# Designing an antibody Fv against a Methylosinus plasmid stabilization protein

The target was a plasmid stabilization protein from Methylosinus. Its binding site spanned a helical surface, an adjoining strand and the N-terminus.

Target sequence: MARLVVTKLAEADLAGILAGVASEAGVGTAEKYCARFESFFDRLSVYPESYPTRPSLGSHIRVGVVFPYLVIYRHDAAEDMIGVLRILHGRRDITRDLLRA

Starting Fv: VH: EVQLQESGPSLVKPSQTLSLTCSVTGDHLRFFSRSWIRKFPGNKLEYMGYINMFGFPKYHPSLKSRISITRDTSKNQYYLQLNSVTTEDTATYYCARMTSGYWGQGTSVTVSS VL: DIVLTQSPATLSVTPGDSVSLSCRASQSDDDDLHWYQQKSHESPRLLIKYASVRVSGIPSRFSGSGSGTDFTLSINSVETEDFGMYFCQQAEPWPNTFGGGTKLEIK

Modelled complex:
Amino acid sequence: MARLVVTKLAEADLAGILAGVASEAGVGTAEKYCARFESFFDRLSVYPESYPTRPSLGSHIRVGVVFPYLVIYRHDAAEDMIGVLRILHGRRDITRDLLRA
Amino acid sequence: EVQLQESGPSLVKPSQTLSLTCSVTGDHLRFFSRSWIRKFPGNKLEYMGYINMFGFPKYHPSLKSRISITRDTSKNQYYLQLNSVTTEDTATYYCARMTSGYWGQGTSVTVSS
Amino acid sequence: DIVLTQSPATLSVTPGDSVSLSCRASQSDDDDLHWYQQKSHESPRLLIKYASVRVSGIPSRFSGSGSGTDFTLSINSVETEDFGMYFCQQAEPWPNTFGGGTKLEIK
């Protein structure tokens, strides 16, 4: 199992998403998204290369999906580590600048 | 490295409230659900409940009337309160991040007069 | 609630023996079944995730198998450090539950 760590940007991304979902669709819907994200991270730690690479965003960058959101992460196979970089709505244009800390 | 550490009293009298703290280092509370699990004498485990990434708790139905799980993200701590304890609440209490399987060392709590 | 029934309750073996520990779920549990080891005075240690995936750092003598309702943890050539309690745990649906445990002890 890969060690999964998150950036401060990704943590803030998720907090904003869950707060927005709670405001617009209610706390129960926000709780369902929490469960979906946590299940996604748990499975990602077991299968770190289950999503395609996106080389235009950088070396070893991959993009997973928790619809409608995209989870942008890096898998370092040598260190057996996953870094979650950003979590963004799928309609947003994703550029290399959005991944900079 | 991720580390979890339970703290609180080792002895609580019946009818009182058991209060425990989990202190977390090497990890950010706001990203993963945080759990409380206890092990009874006789080696039986019970998943007591958790607080999710949004800060909302979910409790085992058998405990729902007397359990509270809260957190303070500024202190990187989360908490267990168990009201109206009896001798059946005597157990070793663990805090855990079930995603990736990180557990505290456990704290033994005895409920006795 | 899903009830997890572990058997046997106690398994007495000599180091070097190979053993299988059973966990049966009261309802079909896809691959959300996990295995933990707990030695005396230690915290639970995750061995196997999703029925069959060995956690990094766990010795290759441990393996998991099964699906649906019947799951098995196998230990090929038990070592002295392997004695202790073994629990299965299901993670979906809520409430999450643990099996009653199997004690692996020296004969």
């Amino acid at each position: 199992m890969a060690r999964l760590v998150v950036t401060k940007l990704a943590e803030a991304d998720l907090a904003g998403i869950l707060a927005g979902v709670a405001s617009e669709a209610g706390v129960g819907t926000a709780e369902k998204y929490c469960a979906r994200f946590e299940s996604f991270f748990d499975r990602l730690s077991v299968y770190p290369e289950s999503y395609p690479t996106r080389p235009s965003l950088g070396s070893h960058i991959r993009v997973g999906v928790v619809f409608p959101y995209l989870v942008i992460y890096r898998h370092d196979a040598a260190e057996d580590m996953i870094g979650v970089l950003r979590i963004l709505h799928g309609r947003r244009d994703i550029t290399r600048d959005l991944l900079r800390a | 490295e991720v580390q979890l550490q339970e703290s609180g009293p080792s002895l609580v009298k019946p009818s009182q409230t058991l209060s425990l703290t989990c202190s977390v280092t090497g990890d950010h509370l706001r990203f993963f659900s945080r759990s409380w699990i206890r092990k009874f004498p006789g080696n039986k485990l019970e998943y007591m409940g958790y607080i999710n990434m949004f800060g909302f708790p979910k409790y085992h139905p058998s405990l729902k009337s007397r359990i509270s799980i809260t957190r303070d993200t500024s202190k990187n701590q989360y908490y267990l309160q168990l009201n109206s304890v009896t001798t059946e609440d005597t157990a070793t209490y663990y805090c855990a991040r079930m995603t990736s399987g990180y557990w505290g060392q456990g704290t033994s709590v005895t409920v006795s007069s | 609630d899903i009830v997890l029934t572990q058997s046997p309750a106690t398994l007495s073996v000599t180091p070097g023996d190979s053993v299988s520990l059973s966990c049966r779920a009261s309802q079909s549990d896809d691959d959300d079944l996990h295995w933990y080891q707990q030695k005396s005075h230690e915290s639970p240690r995750l061995l196997i995730k999703y029925a069959s995936v060995r956690v990094s750092g766990i010795p290759s003598r441990f393996s998991g198998s099964g699906s649906g309702t019947d799951f098995t943890l196998s230990i090929n050539s038990v070592e002295t450090e392997d004695f202790g309690m073994y629990f299965c745990q299901q993670a979906e649906p809520w409430p999450n539950t643990f099996g009653g445990g199997t004690k692996l002890e020296i004969k």

Every structure and binding outcome described here was computed rather than measured. Binder residues carry the prefix H: (heavy chain) or L: (light chain), target residues carry none, and numbering is sequential along each chain.

At the start, heavy-chain loops covered a hydrophobic patch around Val6, Leu14, Leu18 and Phe41 and hydrogen-bonded to Glu38. The light chain met Asp42, Arg43 and Val46. Each step edited the working design, the best one so far, and was judged against it.

## The target's N-terminus

Step 1 made the edit L:V55I in CDR-L2, and the expectation was that binding stayed about the same. Valine had only grazed Met1, whereas the larger isoleucine rested against it. Elsewhere, H:Phe56 gained contact with Glu31 and H:Arg30 lost contact with Glu11. The edit was not kept.

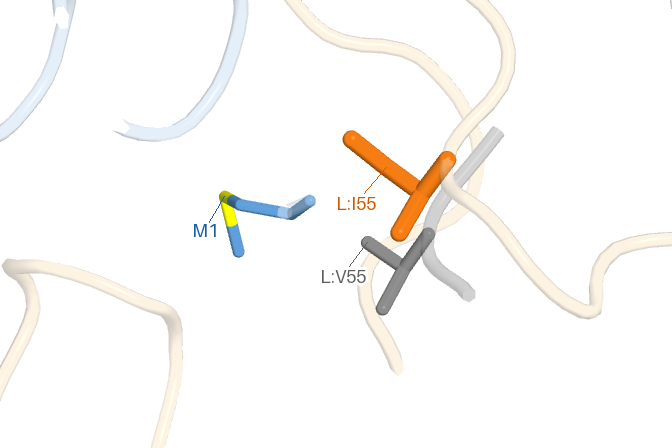
L:V55I beside Met1, with the old side chain in gray, the new one in orange and the target in blue. In every panel, a dashed line is a polar contact in that particular model; the description keeps to bonds found in a majority of the models.

With H:F32V in CDR-H1, step 2 was predicted to roughly match the working design. Phenylalanine had leaned on Leu4 in the strand, while valine merely brushed Glu38. New contacts elsewhere, including a hydrogen bond from L:Ser56 to the Met1 backbone, may have offset the lost packing. Phenylalanine stayed.

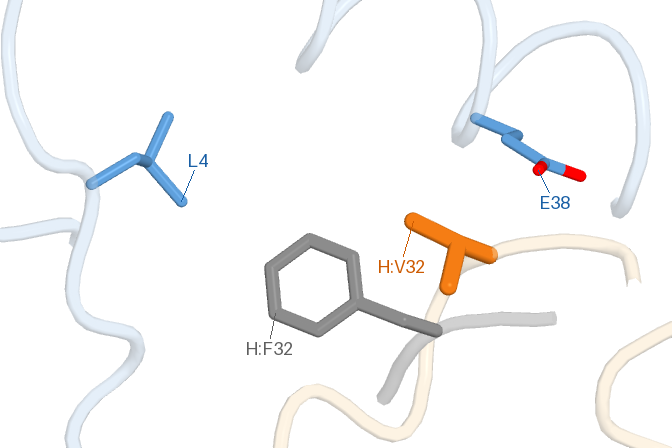
H:F32V with Leu4 and Glu38.

## The hydrophobic patch under CDR-H1 and CDR-H2

Under the edits of step 3, H:F31K, H:K58A, H:S100N and L:R54K, the computed affinity fell sharply. H:Phe31 had nestled among Val6, Glu11, Leu14, Phe41 and Ile87, while the other edited residues had made little or no contact. The variant could not be placed reliably on the target and was discarded. Burying a charged lysine among nonpolar side chains was a plausible cause, though untested alone.

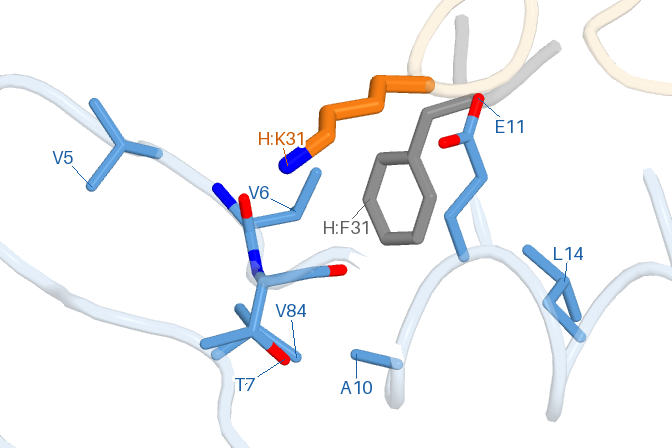
H:F31K laid onto the earlier design's pose, near Val6, Glu11 and Leu14.

Step 4 combined H:Y50L, H:F54V, H:T99E and L:S56I, which appeared in the predictions to compromise binding severely. H:Phe54 had covered Leu18, Ala19 and Ala22, and H:Thr99 in CDR-H3 had hydrogen-bonded to Glu38 while touching Asp42. A glutamate might have been repelled by those acids, and valine offered less packing surface. With no dependable model of the complex, neither explanation could be confirmed. None of the edits was retained.

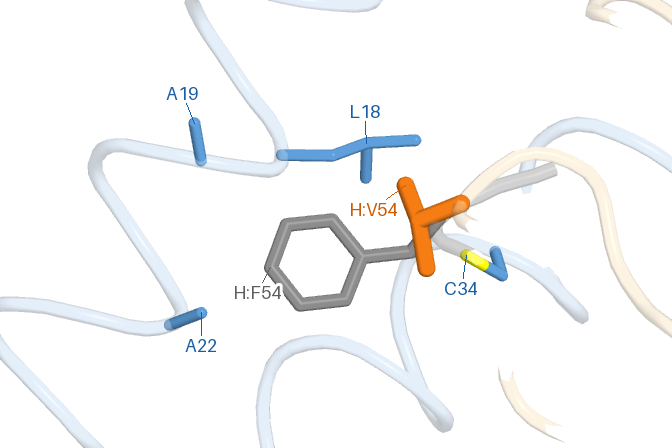
H:F54V with Leu18, Ala19, Ala22 and Cys34.

Step 5 tried H:F31W, which was expected to leave binding essentially unchanged. Tryptophan kept contact with Val6 and Glu11 but not with Leu14, Phe41 or Ile87, and H:Thr99 lost its bond to Glu38. The larger ring seemed tolerated without offering an advantage, so it was not adopted.

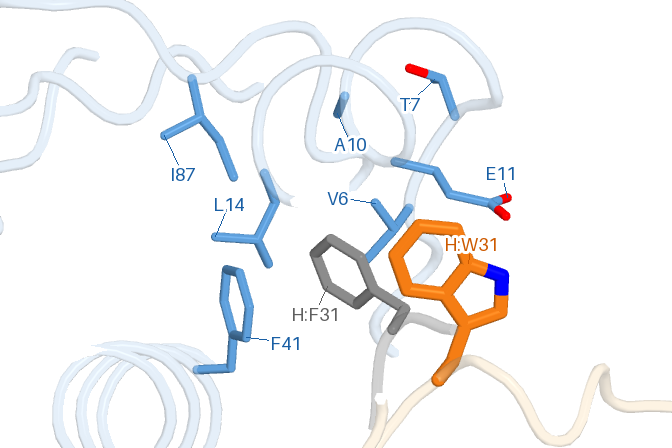
H:F31W with Val6, Glu11, Leu14, Phe41 and Ile87.

When step 6 introduced H:N52H in CDR-H2, the working design remained by far the better predicted binder. Asparagine had sat at the edge of contact with Glu31 and Cys34, and the histidine variant found no convincing placement. The ring may have been too bulky beside this helix, although the sparse contacts left the cause open.

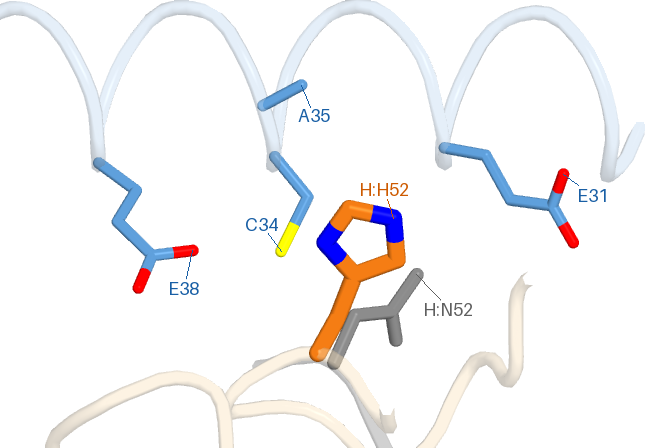
H:N52H with Glu31, Cys34, Ala35 and Glu38.

Under H:F54M in step 7, the modelled affinity moved upward. Methionine held on to Leu18 but exchanged Ala19 and Ala22 for Ala30 and Cys34, and nearby H:Phe56 reached Glu31. A flexible, nonpolar side chain probably fitted between the helices better than a rigid ring. The edit entered the working design.

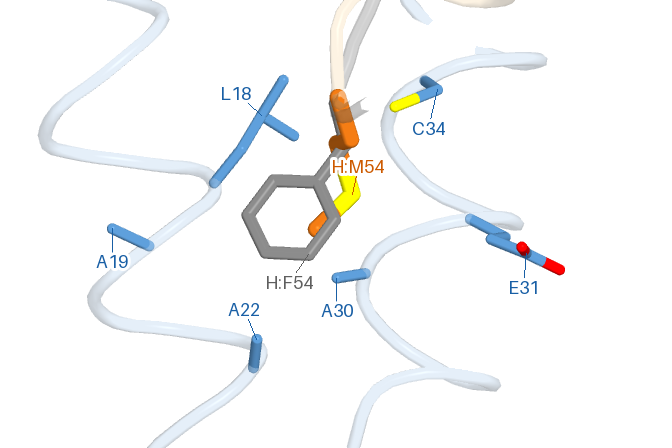
H:F54M with Leu18, Ala19, Ala22, Ala30 and Cys34.

Step 8 made H:F31V, which appeared to boost predicted binding greatly. Valine touched Val6 and Glu11 but gave up Leu14, Phe41 and Ile87, while H:Thr99 gained packing against Glu38. These contacts did not explain so large a gain. Since tryptophan had brought no benefit, a compact hydrophobic residue may have let the loop settle more comfortably. The edit was carried forward.

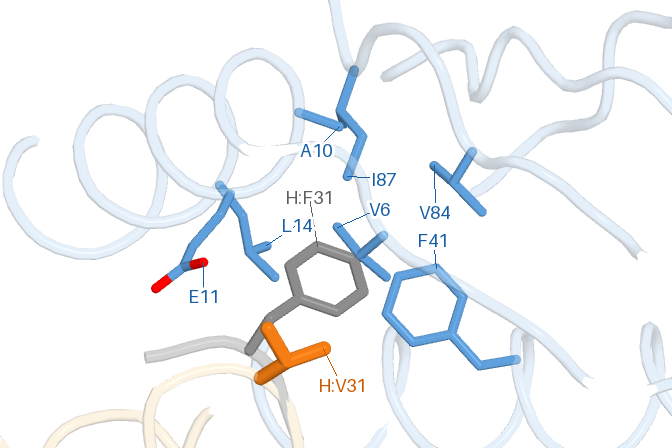
H:F31V with Val6, Glu11, Leu14, Phe41 and Ile87.

## The strand backbone and the acidic side chains

Step 9 brought together H:L29N, H:M53Y, L:V53A and L:A91N, and the prediction was that they strengthened binding. H:Asn29 hydrogen-bonded to the Leu4 backbone, where leucine had made no lasting contact. H:Tyr53 kept methionine's contacts with Leu14 and Leu18, left Cys34, and lay against Glu11 while bonding to its backbone. L:Ala53 largely withdrew from Val46, and light-chain position 91 stayed out of steady contact.

Around these edits, H:Phe32 met Leu4, H:Asn52 met Cys34, and L:Ser56 bonded to the Met1 backbone. H:Val31 lost Glu11, and H:Thr99 lost its bond to Glu38. The new backbone hydrogen bonds were a plausible source of the gain, but no single edit could be credited. All four were kept.

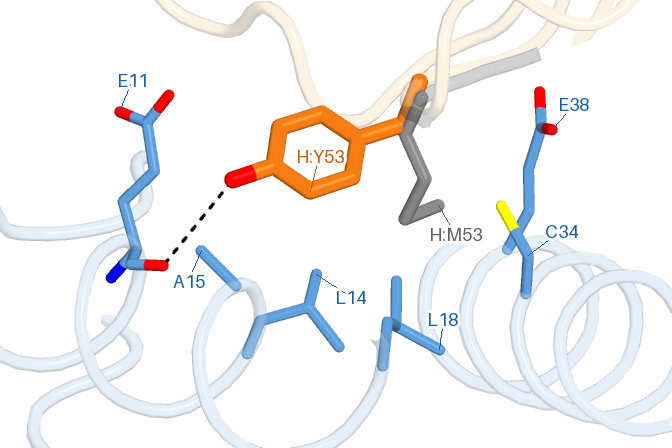
H:M53Y with Glu11, Leu14, Leu18 and Cys34.

With H:M98R in CDR-H3, step 10 was computed to bind about as well as the working design. Methionine had made no stable contact, and arginine only skimmed Glu38 without forming a salt bridge. L:Ala53 gained contact with Tyr47 to no evident benefit, and the edit was set aside.

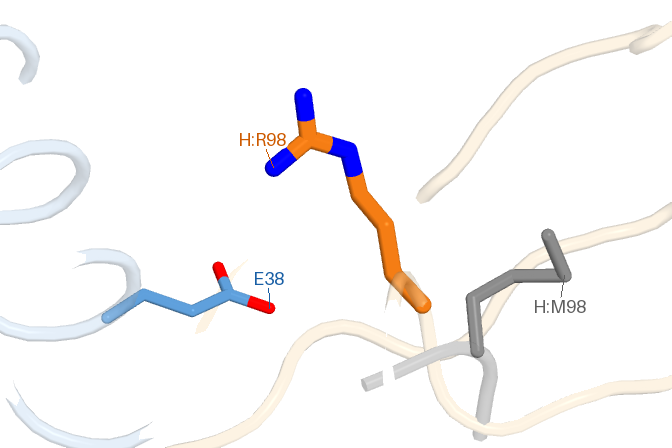
H:M98R with Glu38.

Under H:N29D, H:R30G, L:D31G and L:S56G in step 11, the predicted affinity moved downward. H:Asp29 touched Val6 and bonded to its backbone instead of that of Leu4. The glycines removed the salt bridges from H:Arg30 to Glu11 and from L:Asp31 to Arg43, along with the bond from L:Ser56 to Met1. Lost charge pairing or more flexible loops could have been responsible. The working design stood.

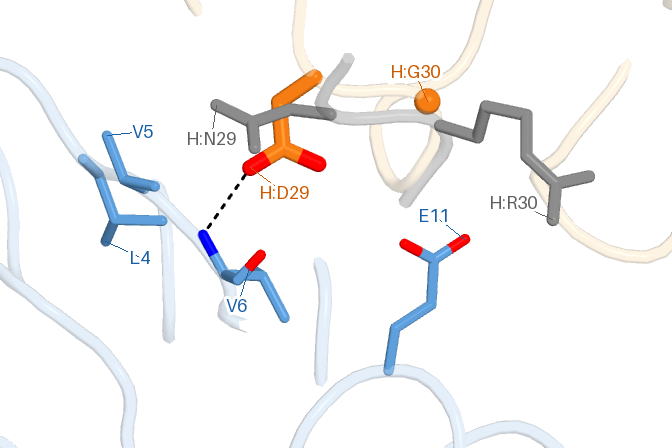
H:N29D and H:R30G with Leu4, Val5, Val6 and Glu11.

## The surface under CDR-L2

Step 12 made L:Y50T, which appeared in the models to impair binding severely. Tyrosine had hydrogen-bonded to Asp42 and spread its ring over Asp42, Arg43 and Val46. Threonine scarcely reached Arg43, Val46 and Tyr47, and the bond from L:Ser56 to Met1 also disappeared. A hydroxyl on so short a side chain apparently could not substitute, and tyrosine was retained.

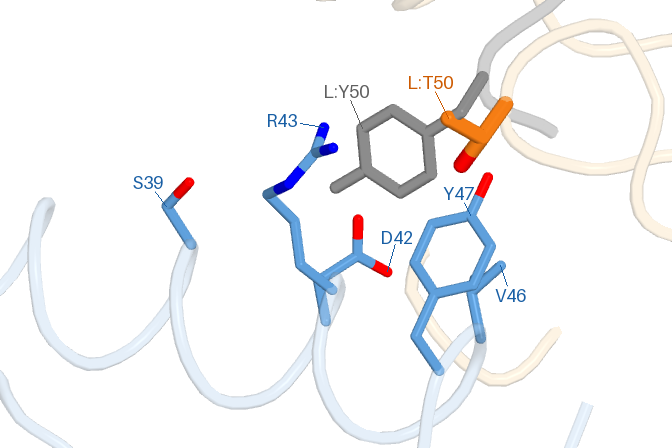
L:Y50T with Asp42, Arg43, Val46 and Tyr47.

Step 13 tested L:S56G alone, and the forecast was for little change in binding. Serine's hydrogen bond to the Met1 backbone gave way to a glancing contact. That bond therefore seemed dispensable, suggesting that the loss in step 11 involved the other edits. Serine remained.

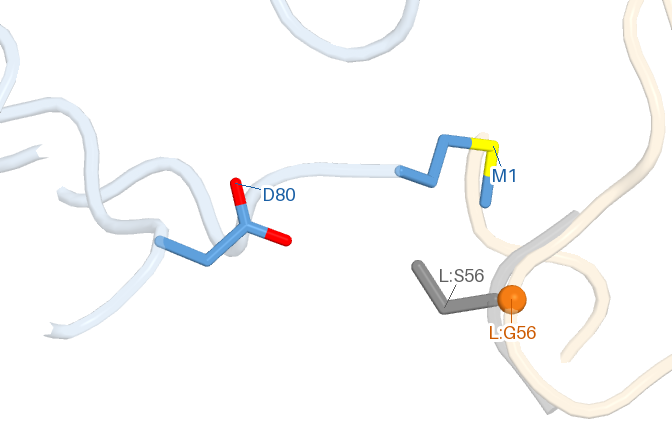
L:S56G with Met1 and Asp80.

With L:A53H in step 14, the working design was roughly equalled in predicted binding. Histidine pressed against Val46, which alanine had only brushed. Extra packing here seemed to count for little, and the edit was not taken up.

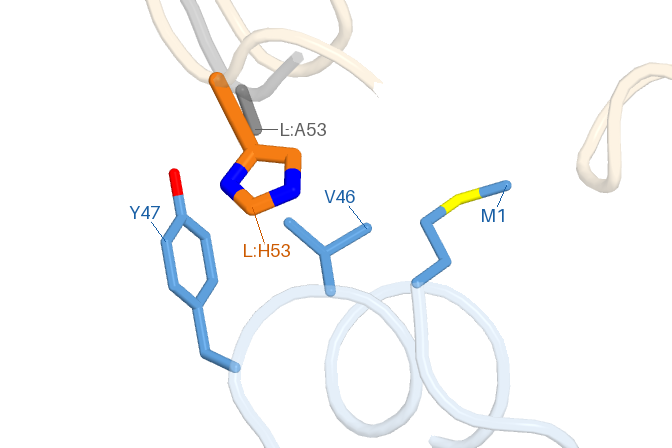
L:A53H with Met1, Val46 and Tyr47.

Under L:Y50A in step 15, the computed affinity declined. Alanine still touched Val46 but lost Asp42 and Arg43, and L:Ser56 again lost its bond to Met1. The cost was smaller than with threonine, perhaps because a branched side chain fitted poorly here. Both results pointed to the value of tyrosine, which stayed.

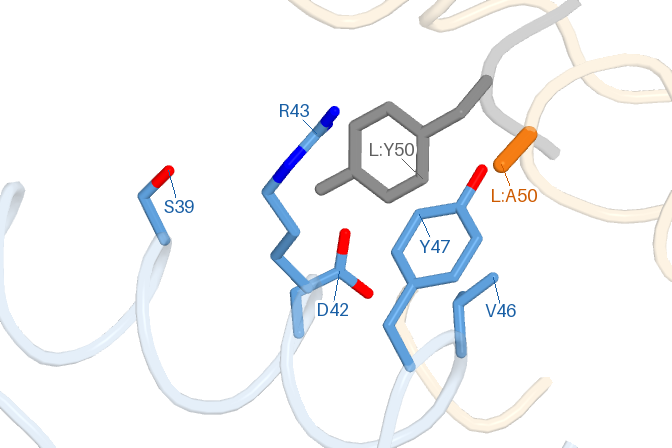
L:Y50A with Asp42, Arg43, Val46 and Tyr47.

## The whole interface

The best design came from step 9 and was predicted to bind far better than the starting Fv. It carried H:L29N, H:F31V, H:M53Y, H:F54M, L:V53A and L:A91N.

Final Fv: VH: EVQLQESGPSLVKPSQTLSLTCSVTGDHNRVFSRSWIRKFPGNKLEYMGYINYMGFPKYHPSLKSRISITRDTSKNQYYLQLNSVTTEDTATYYCARMTSGYWGQGTSVTVSS VL: DIVLTQSPATLSVTPGDSVSLSCRASQSDDDDLHWYQQKSHESPRLLIKYASARVSGIPSRFSGSGSGTDFTLSINSVETEDFGMYFCQQNEPWPNTFGGGTKLEIK

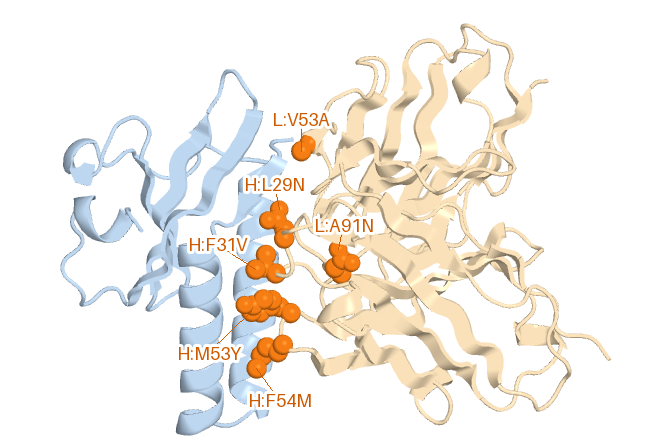
The final complex, with the target in pale blue, the binder in pale orange and the side chains that differ from the start as orange spheres.

On the hydrophobic patch, the predictions favored fit over bulk: a compact H:Val31, which finally lay against Val6, Leu14 and Phe41, and a flexible H:Met54 among Leu18, Ala30 and Cys34. Across Asp42, Arg43 and Val46, they favored the ring and hydroxyl of L:Tyr50.

Evidence from grouped edits also supported backbone hydrogen bonds from H:Asn29 and H:Tyr53, and complementary charges at H:Arg30 and L:Asp31. H:Ser33 bonded to Glu38 and L:Lys49 paired with Asp42, but neither was varied.

The predictions disfavored shortening L:Tyr50 or replacing H:Asn52 with histidine. Less certainly, they argued against a charge at heavy-chain position 31, an acid facing Glu38 and Asp42, and removal of the salt bridges to Glu11 and Arg43.